Biochemist: The target is a STAS/SEC14 domain-containing protein from Archangium gephyra: MPITFTIHETPKGKKYIRTHSFGVVTGEDAEAMMSQLRPGAPLEGAGVLSIADSGTDLRPEARRIFTENPEASSGKSPLRYPVGIVLNSAPLRVVMSFVIRVSGSSDFTKFFSSEEEATAWVIERLDSK

The starting design is an 85-residue minibinder: MKLSEKKLGQFLAVVLEKLAKEMPPPPGFGKFLAKIQNILKKEYPDELKYFGSLSKEELEKLVEDNIEDFPEAFKKFRKRIRKEQ

Predicted starting complex, target first:
Amino acid sequence: MPITFTIHETPKGKKYIRTHSFGVVTGEDAEAMMSQLRPGAPLEGAGVLSIADSGTDLRPEARRIFTENPEASSGKSPLRYPVGIVLNSAPLRVVMSFVIRVSGSSDFTKFFSSEEEATAWVIERLDSK
Amino acid sequence: MKLSEKKLGQFLAVVLEKLAKEMPPPPGFGKFLAKIQNILKKEYPDELKYFGSLSKEELEKLVEDNIEDFPEAFKKFRKRIRKEQ
């Protein structure tokens, strides 16, 4: 299965998932993951730690499912959960950090050079006072 | 190589599209990325083809050559993307 996830808890009992993408990711794979995160689903509100192997190929339907994700709220306050993303390219991280800041998402999305840094940030954001 | 402000915004949009092929996008980014893909295909097919043909290393070098100009160029491109809503 080319996209897998494991469920983890922070010291304060908050949940996050560690997602790992590799090989060819189909629409069925994307749907299986996204069905857990939607409003009302078991993992709604969980933090996300996202790691993709070099050579990962998201098929068009998978890209569409990730980009057409249902609204984060159903008339309630939007849920905002931390997403830590590993991206090994320093120039691309600078660009993506700017894009996230301009898009107003910098409070809940950030790019990192390592899984360790991304994990620590996700936990810190979930457990913050 | 320095890019004009207009082409730099288009280039950044292609970078986002290419990353979306290689990793799941952040939650809440889906509508934004879909709009970018639609605009690139409809209005900037030559730029999509040209920038889309670059290797990762070539993209990174072009980013480095233009890093100081990205903030303003992207703000203008993003305003356009939001107006297409």

How does it sit?

Structural biologist: Its first and fourth helices cover a hydrophobic target helix running from Pro91 to Ser103, while a proline-rich loop reaches the target's Phe66, Val83 and Ile85. Structures and outcomes alike are computed predictions, with nothing measured in a lab.

Biochemist: What about alanine in place of the binder's Met23, with glycine in place of Pro27?

Structural biologist: Met23 grazes the target's Ala52 and Ile85, and Pro27 rests on its Tyr81 and Val83. Predicted affinity falls sharply. No reliable pose emerges, perhaps because the loop loses both bulk and stiffness.

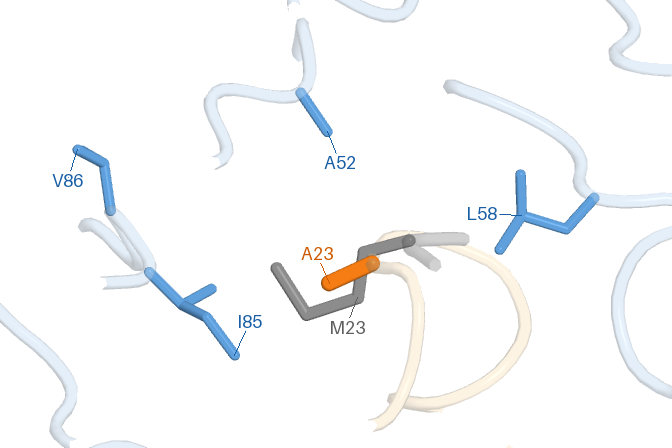
Alanine in place of Met23 near Ala52 and Ile85, with the old side chain gray, the new one orange and target residues blue. Only one of the repeated predictions is pictured each time, with dashes for its possible hydrogen bonds; only those that persist from model to model count as bonds in the text.

Biochemist: Isoleucine in place of Glu22, and leucine in place of Phe29?

Structural biologist: Glu22 skims the target's Thr56; Phe29 lies against its Val99, Ile100 and Ser103. The modelled interaction gets stronger, making this the parent sequence. Ile22 packs against the target's Ser54 and Thr56, Leu29 keeps Ser103, and the binder's Glu17 gains a salt bridge to the target's Arg63. Better packing at 22 may help, though either substitution could be responsible.

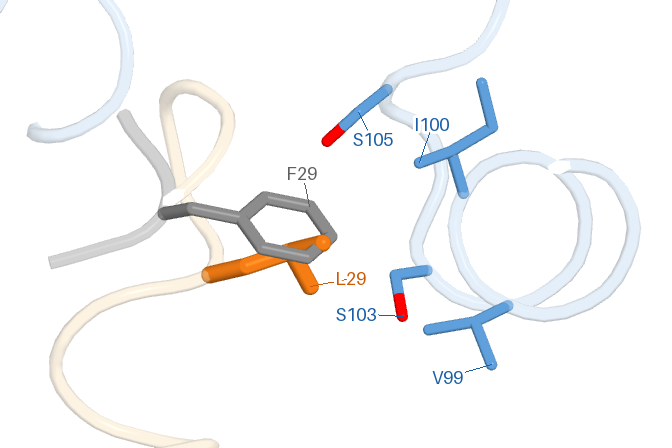
Leucine in place of Phe29, near Val99, Ile100 and Ser103.

Biochemist: Histidine in place of that Leu29?

Structural biologist: The leucine touches the target's Ser103. Predicted affinity falls. Histidine reaches the target's Ile100 and hydrogen-bonds to Ser103, but the binder's Pro27 loses a backbone hydrogen bond. A polar ring may suit this greasy edge poorly.

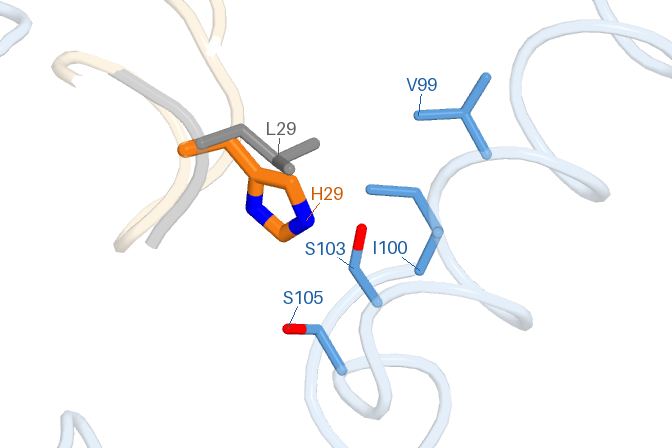
Histidine in place of Leu29, near Ile100 and Ser103.

Biochemist: Glycine in place of Pro27, with methionine in place of Glu60?

Structural biologist: Pro27 meets the target's Val83, Phe108 and Ser105, while Glu60 hydrogen-bonds to its Ser89. The modelled interaction gets much weaker, with no dependable pose. A looser loop or the lost hydrogen bond could explain it.

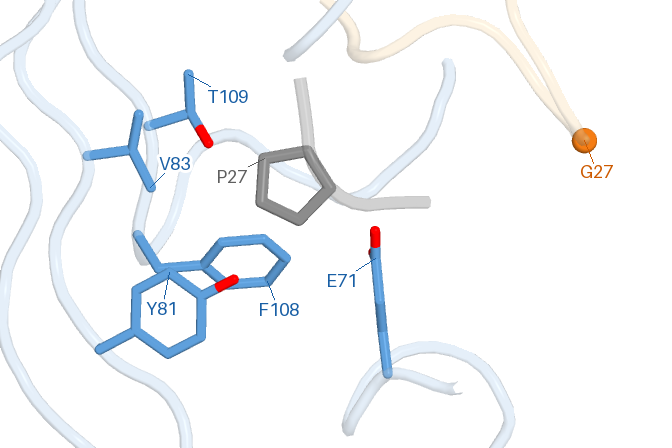
Glycine in place of Pro27, overlaid on the earlier pose near Val83 and Phe108.

Biochemist: Methionine in place of Pro26, and leucine in place of Glu64?

Structural biologist: They touch the target's Ile100 and Pro91, respectively. Predicted affinity drops. Leu64 keeps Pro91, but Met26 moves to the target's Ile85 and Pro27 loses its backbone hydrogen bond, suggesting a reshaped loop.

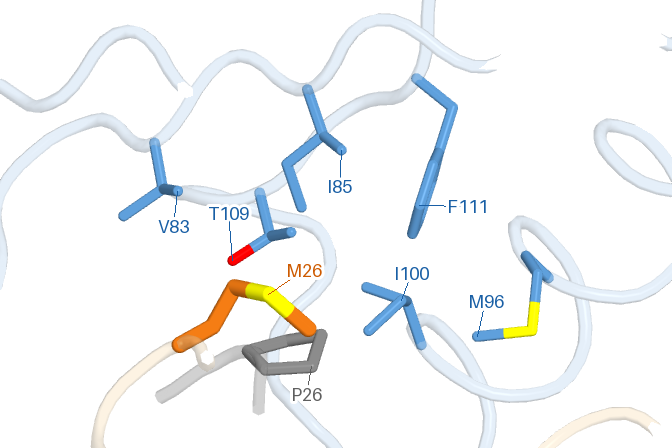
Methionine in place of Pro26, near Ile85 and Ile100.

Biochemist: Phenylalanine in place of Leu59, and serine in place of Ile67?

Structural biologist: Leu59 brushes the target's Leu92, and Ile67 sits on its Val94. The modelled interaction weakens. Phenylalanine adds no packing and serine hardly reaches Val94, so lost hydrophobic cover is a plausible cause.

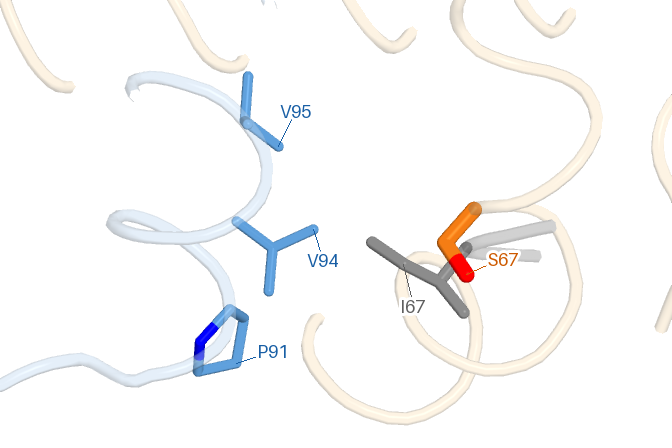
Serine in place of Ile67, near Pro91 and Val94.

Biochemist: Leucine in place of Ala34?

Structural biologist: That alanine has no lasting contact with the target. Predicted affinity rises, and the parent sequence takes on Leu34. It lies against the target's Arg63 and Thr67, probably bridging a gap that alanine is too short to span.

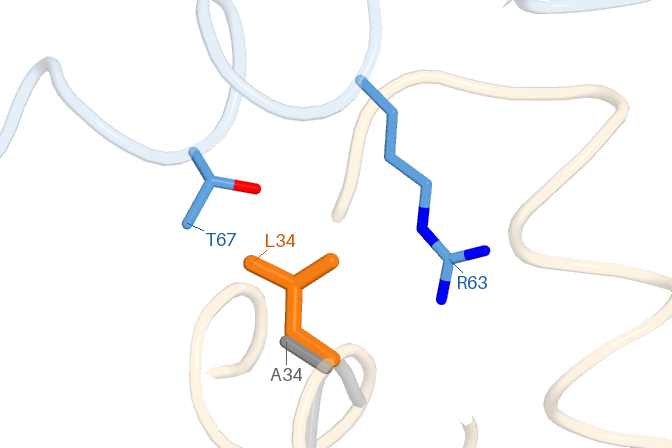
Leucine in place of Ala34, near Arg63 and Thr67.

Biochemist: Tryptophan in place of Phe70, and aspartate in place of Pro71?

Structural biologist: Phe70 covers the target's Val95, and Pro71 its Phe98. Predicted affinity falls steeply, and the variant finds no convincing pose. Tryptophan may crowd the patch, or aspartate may bury a charge there.

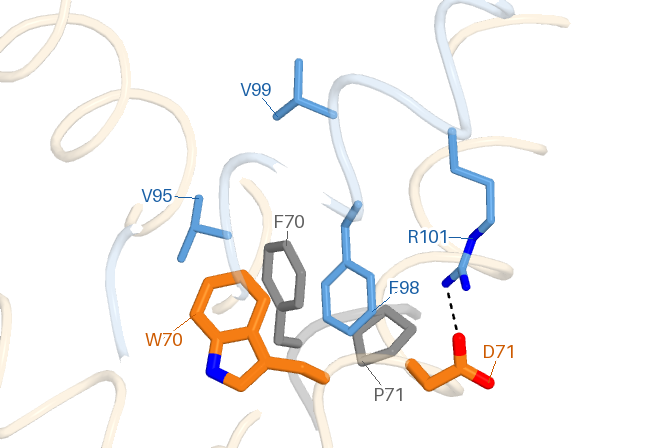
Tryptophan and aspartate in place of Phe70 and Pro71, near Val95 and Phe98.

Biochemist: Isoleucine in place of Leu33, and phenylalanine in place of Glu64?

Structural biologist: Leu33 makes a backbone hydrogen bond with the target's Arg63, and Glu64 leans on its Pro91. The modelled interaction becomes far weaker. Neither replacement holds a contact; branching close to the backbone at 33 might disturb the helix.

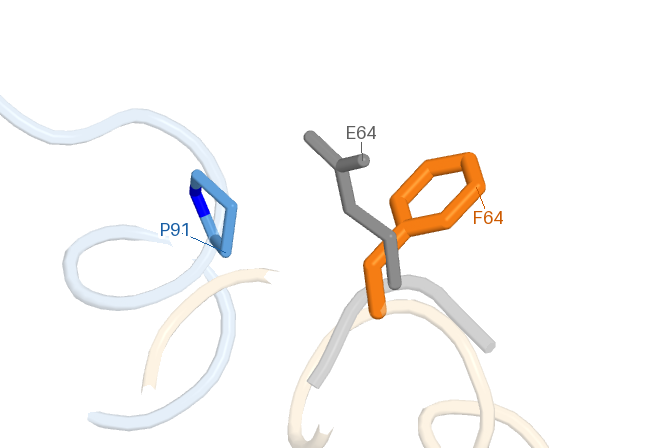
Phenylalanine in place of Glu64, near Pro91.

Biochemist: Arginine in place of Lys31, and aspartate in place of Lys56?

Structural biologist: Lys31 grazes the target's Thr67, and Lys56 makes no consistent contact. The modelled interaction strengthens, so both join the parent sequence. Arg31 still only grazes, whereas Asp56 hydrogen-bonds to the target's Ser89 and packs against its Pro91. The short hydrogen-bond acceptor seems the likelier contributor, though no variant isolates it.

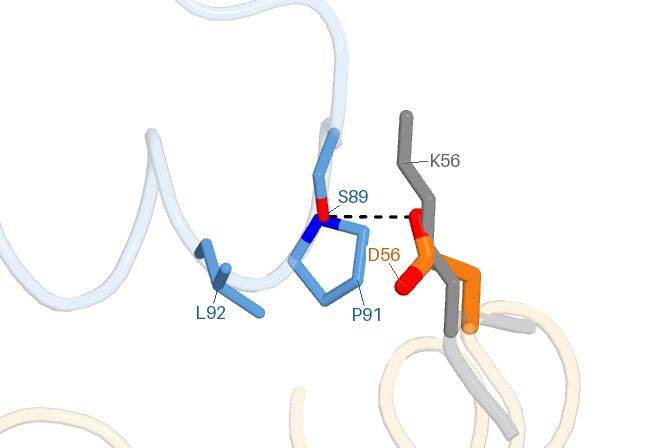
Aspartate in place of Lys56 near Ser89 and Pro91, with the old binder overlaid on the new pose.

Biochemist: Arginine in place of Lys21, and alanine in place of Gly28?

Structural biologist: Lys21 pairs backbone to backbone with the target's Leu58; Gly28 has no regular partner. There is a large fall in predicted affinity. The backbone bond survives, but Arg21 sits near the target's Arg63, inviting repulsion. Ala28, just brushing the target's Ser103, may also restrict the loop.

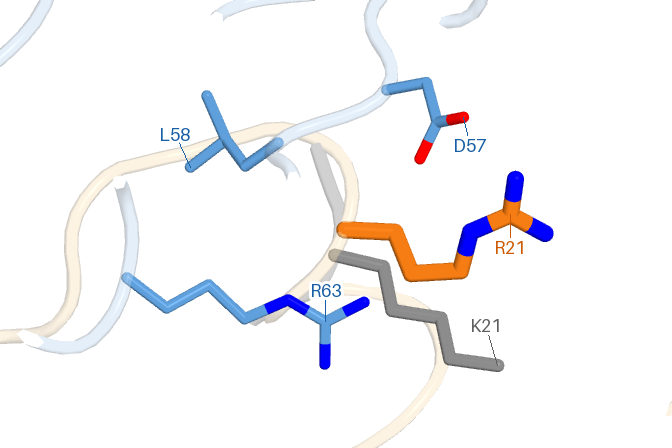
Arginine in place of Lys21, near Leu58 and Arg63.

Biochemist: Glycine in place of Pro27, with lysine in place of Arg78?

Structural biologist: Pro27 rests on the target's Val83, and Arg78 skims its Val102 and Ser103. Predicted affinity falls. Glycine leaves Val83 and lysine holds no contact, so both may give up some grip.

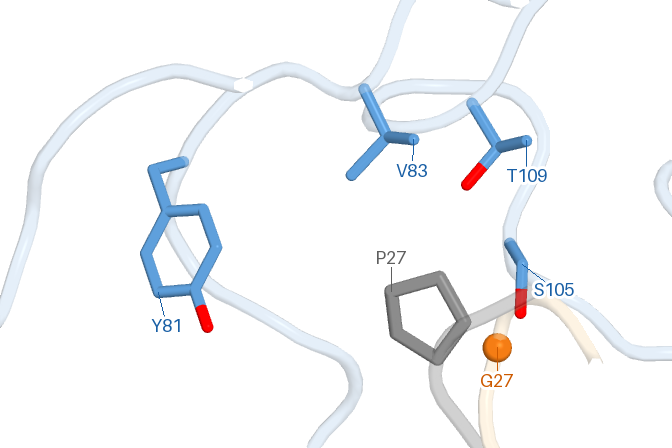
Glycine in place of Pro27, near Val83 and Ser105.

Biochemist: And glycine in place of Pro27 alongside histidine in place of Pro26?

Structural biologist: Pro26 meets the target's Ile100, and Pro27 its Val83. The modelled interaction gets much weaker. The replacements only brush the target around Phe66 and Thr67, as though the loop needs its prolines to stay seated.

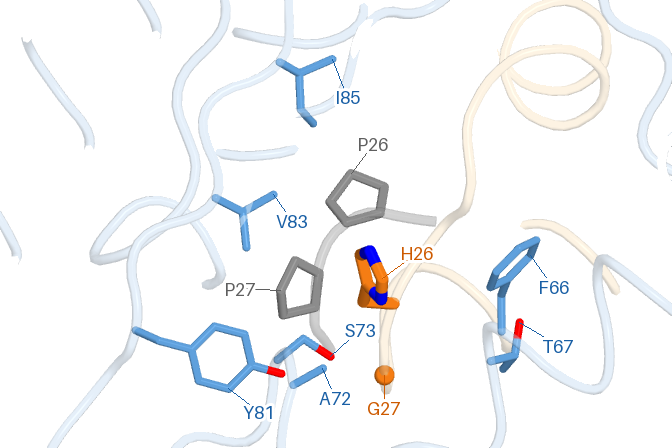
Histidine and glycine in place of Pro26 and Pro27, near Phe66, Thr67 and Val83.

Biochemist: Threonine in place of Ile22, and arginine in place of Gln37?

Structural biologist: Ile22 lies against the target's Ser54 and Thr56, while Gln37 just reaches its Arg63. Predicted affinity drops sharply. The smaller threonine makes only glancing contact, and Arg37 brings positive charge near Arg63; either could be costly.

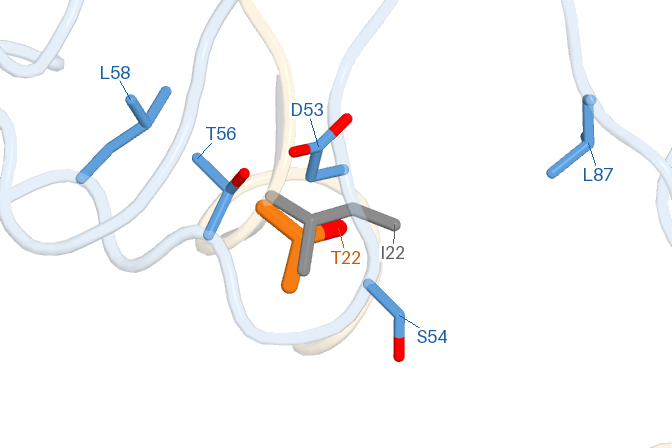
Threonine in place of Ile22, near Ser54 and Thr56.

Biochemist: Leucine in place of Pro25?

Structural biologist: The proline sits against the target's Phe66. The modelled interaction gets weaker. Leucine turns to the target's Met96, which the binder's Leu16 gives up, and Pro27 leaves the target's Val83. The rigid ring probably positions the surrounding loop.

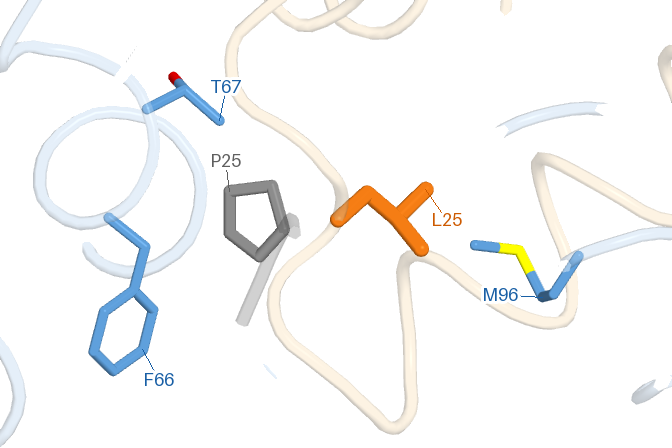
Leucine in place of Pro25, near Phe66 and Met96.

Biochemist: Methionine in place of Ile22, and alanine in place of Val63?

Structural biologist: Ile22 touches the target's Ser54 and Thr56, and Val63 its Pro91 and Val94. Predicted affinity falls a long way. Methionine keeps only Ser54, alanine loses contact, and the binder's Asp56 lets go of the target's Ser89. Valine may help seat the fourth helix.

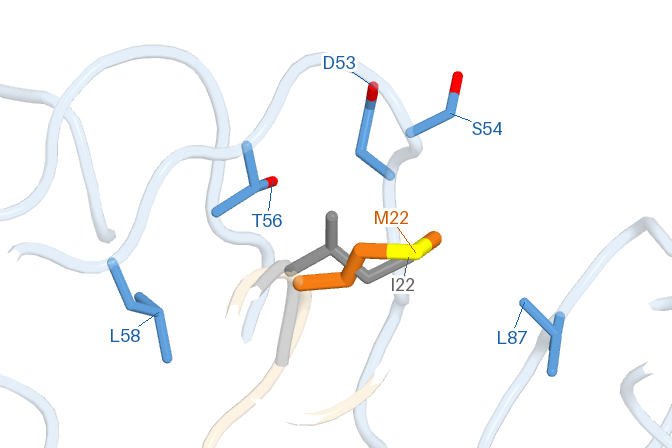
Methionine in place of Ile22, near Ser54 and Thr56.

Biochemist: Alanine in place of Gly52?

Structural biologist: This third-helix glycine stays off the target. The modelled interaction becomes far weaker. Alanine makes no contact either, yet the binder's Asp56 loses the target's Ser89 and Pro91. Glycine may permit a backbone shape that positions the next helix.

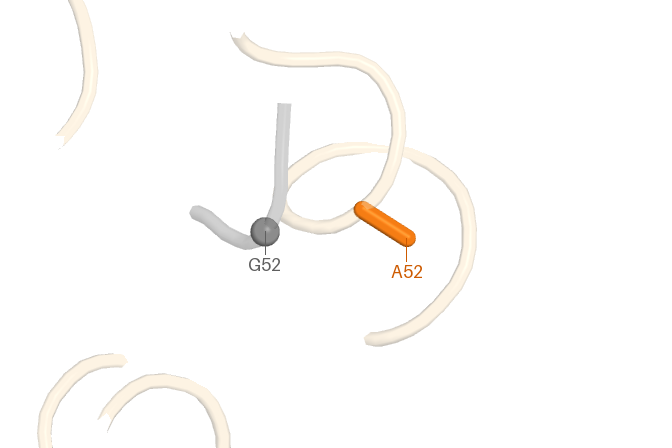
Alanine in place of Gly52, with no target residue close enough to draw.

Biochemist: Leucine in place of Ile22, and aspartate in place of Glu60?

Structural biologist: Ile22 meets the target's Ser54 and Thr56, and Glu60 its Pro91. Predicted affinity falls steeply. Both replacements keep those partners, so the contacts don't explain it.

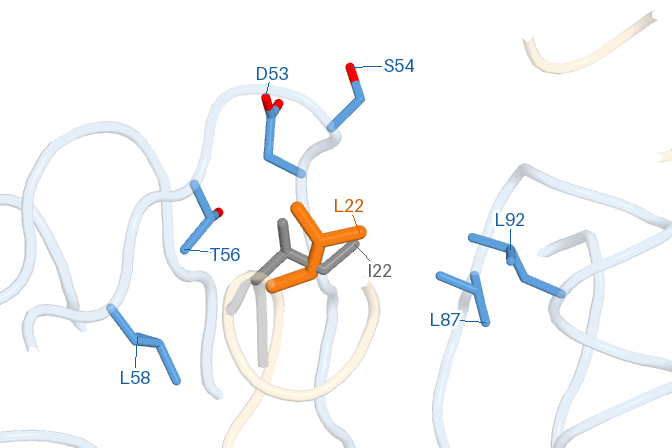
Leucine in place of Ile22, near Ser54 and Thr56.

Biochemist: Which design comes out best?

Structural biologist: The one carrying Ile22, Leu29, Arg31, Leu34 and Asp56, with a confidently modelled interface and predicted affinity far above the start: MKLSEKKLGQFLAVVLEKLAKIMPPPPGLGRFLLKIQNILKKEYPDELKYFGSLSDEELEKLVEDNIEDFPEAFKKFRKRIRKEQ

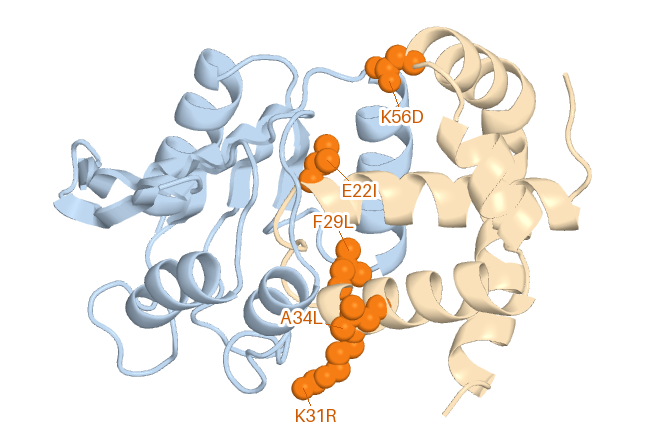
The final complex, with the target pale blue, the binder pale orange and side chains that differ from the start as orange spheres.

Biochemist: So what does this target want?

Structural biologist: The predictions favor hydrophobic cover for its Pro91 to Val102 stretch, supplied by the binder's Leu12, Val15, Leu16, Leu19, Val63, Phe70, Pro71 and Phe74. They also favor the binder's Met23 and prolines 24 to 27 against the target's strands, Phe66 and Ile100. Around the rim, they prefer the binder's Ile22 at the target's Ser54 and Thr56, Asp56 at its Ser89, and Leu34 and an acidic Glu17 at its Arg63.

They disfavor histidine at binder position 29, leucine at 25 and alanine at 52, where glycine seems to matter without touching the target. Less certainly, since these substitutions come paired, they argue against replacing Ile22, Pro26 or Pro27, shrinking the fourth helix's hydrophobic side chains, or adding positive charge near the target's Arg63.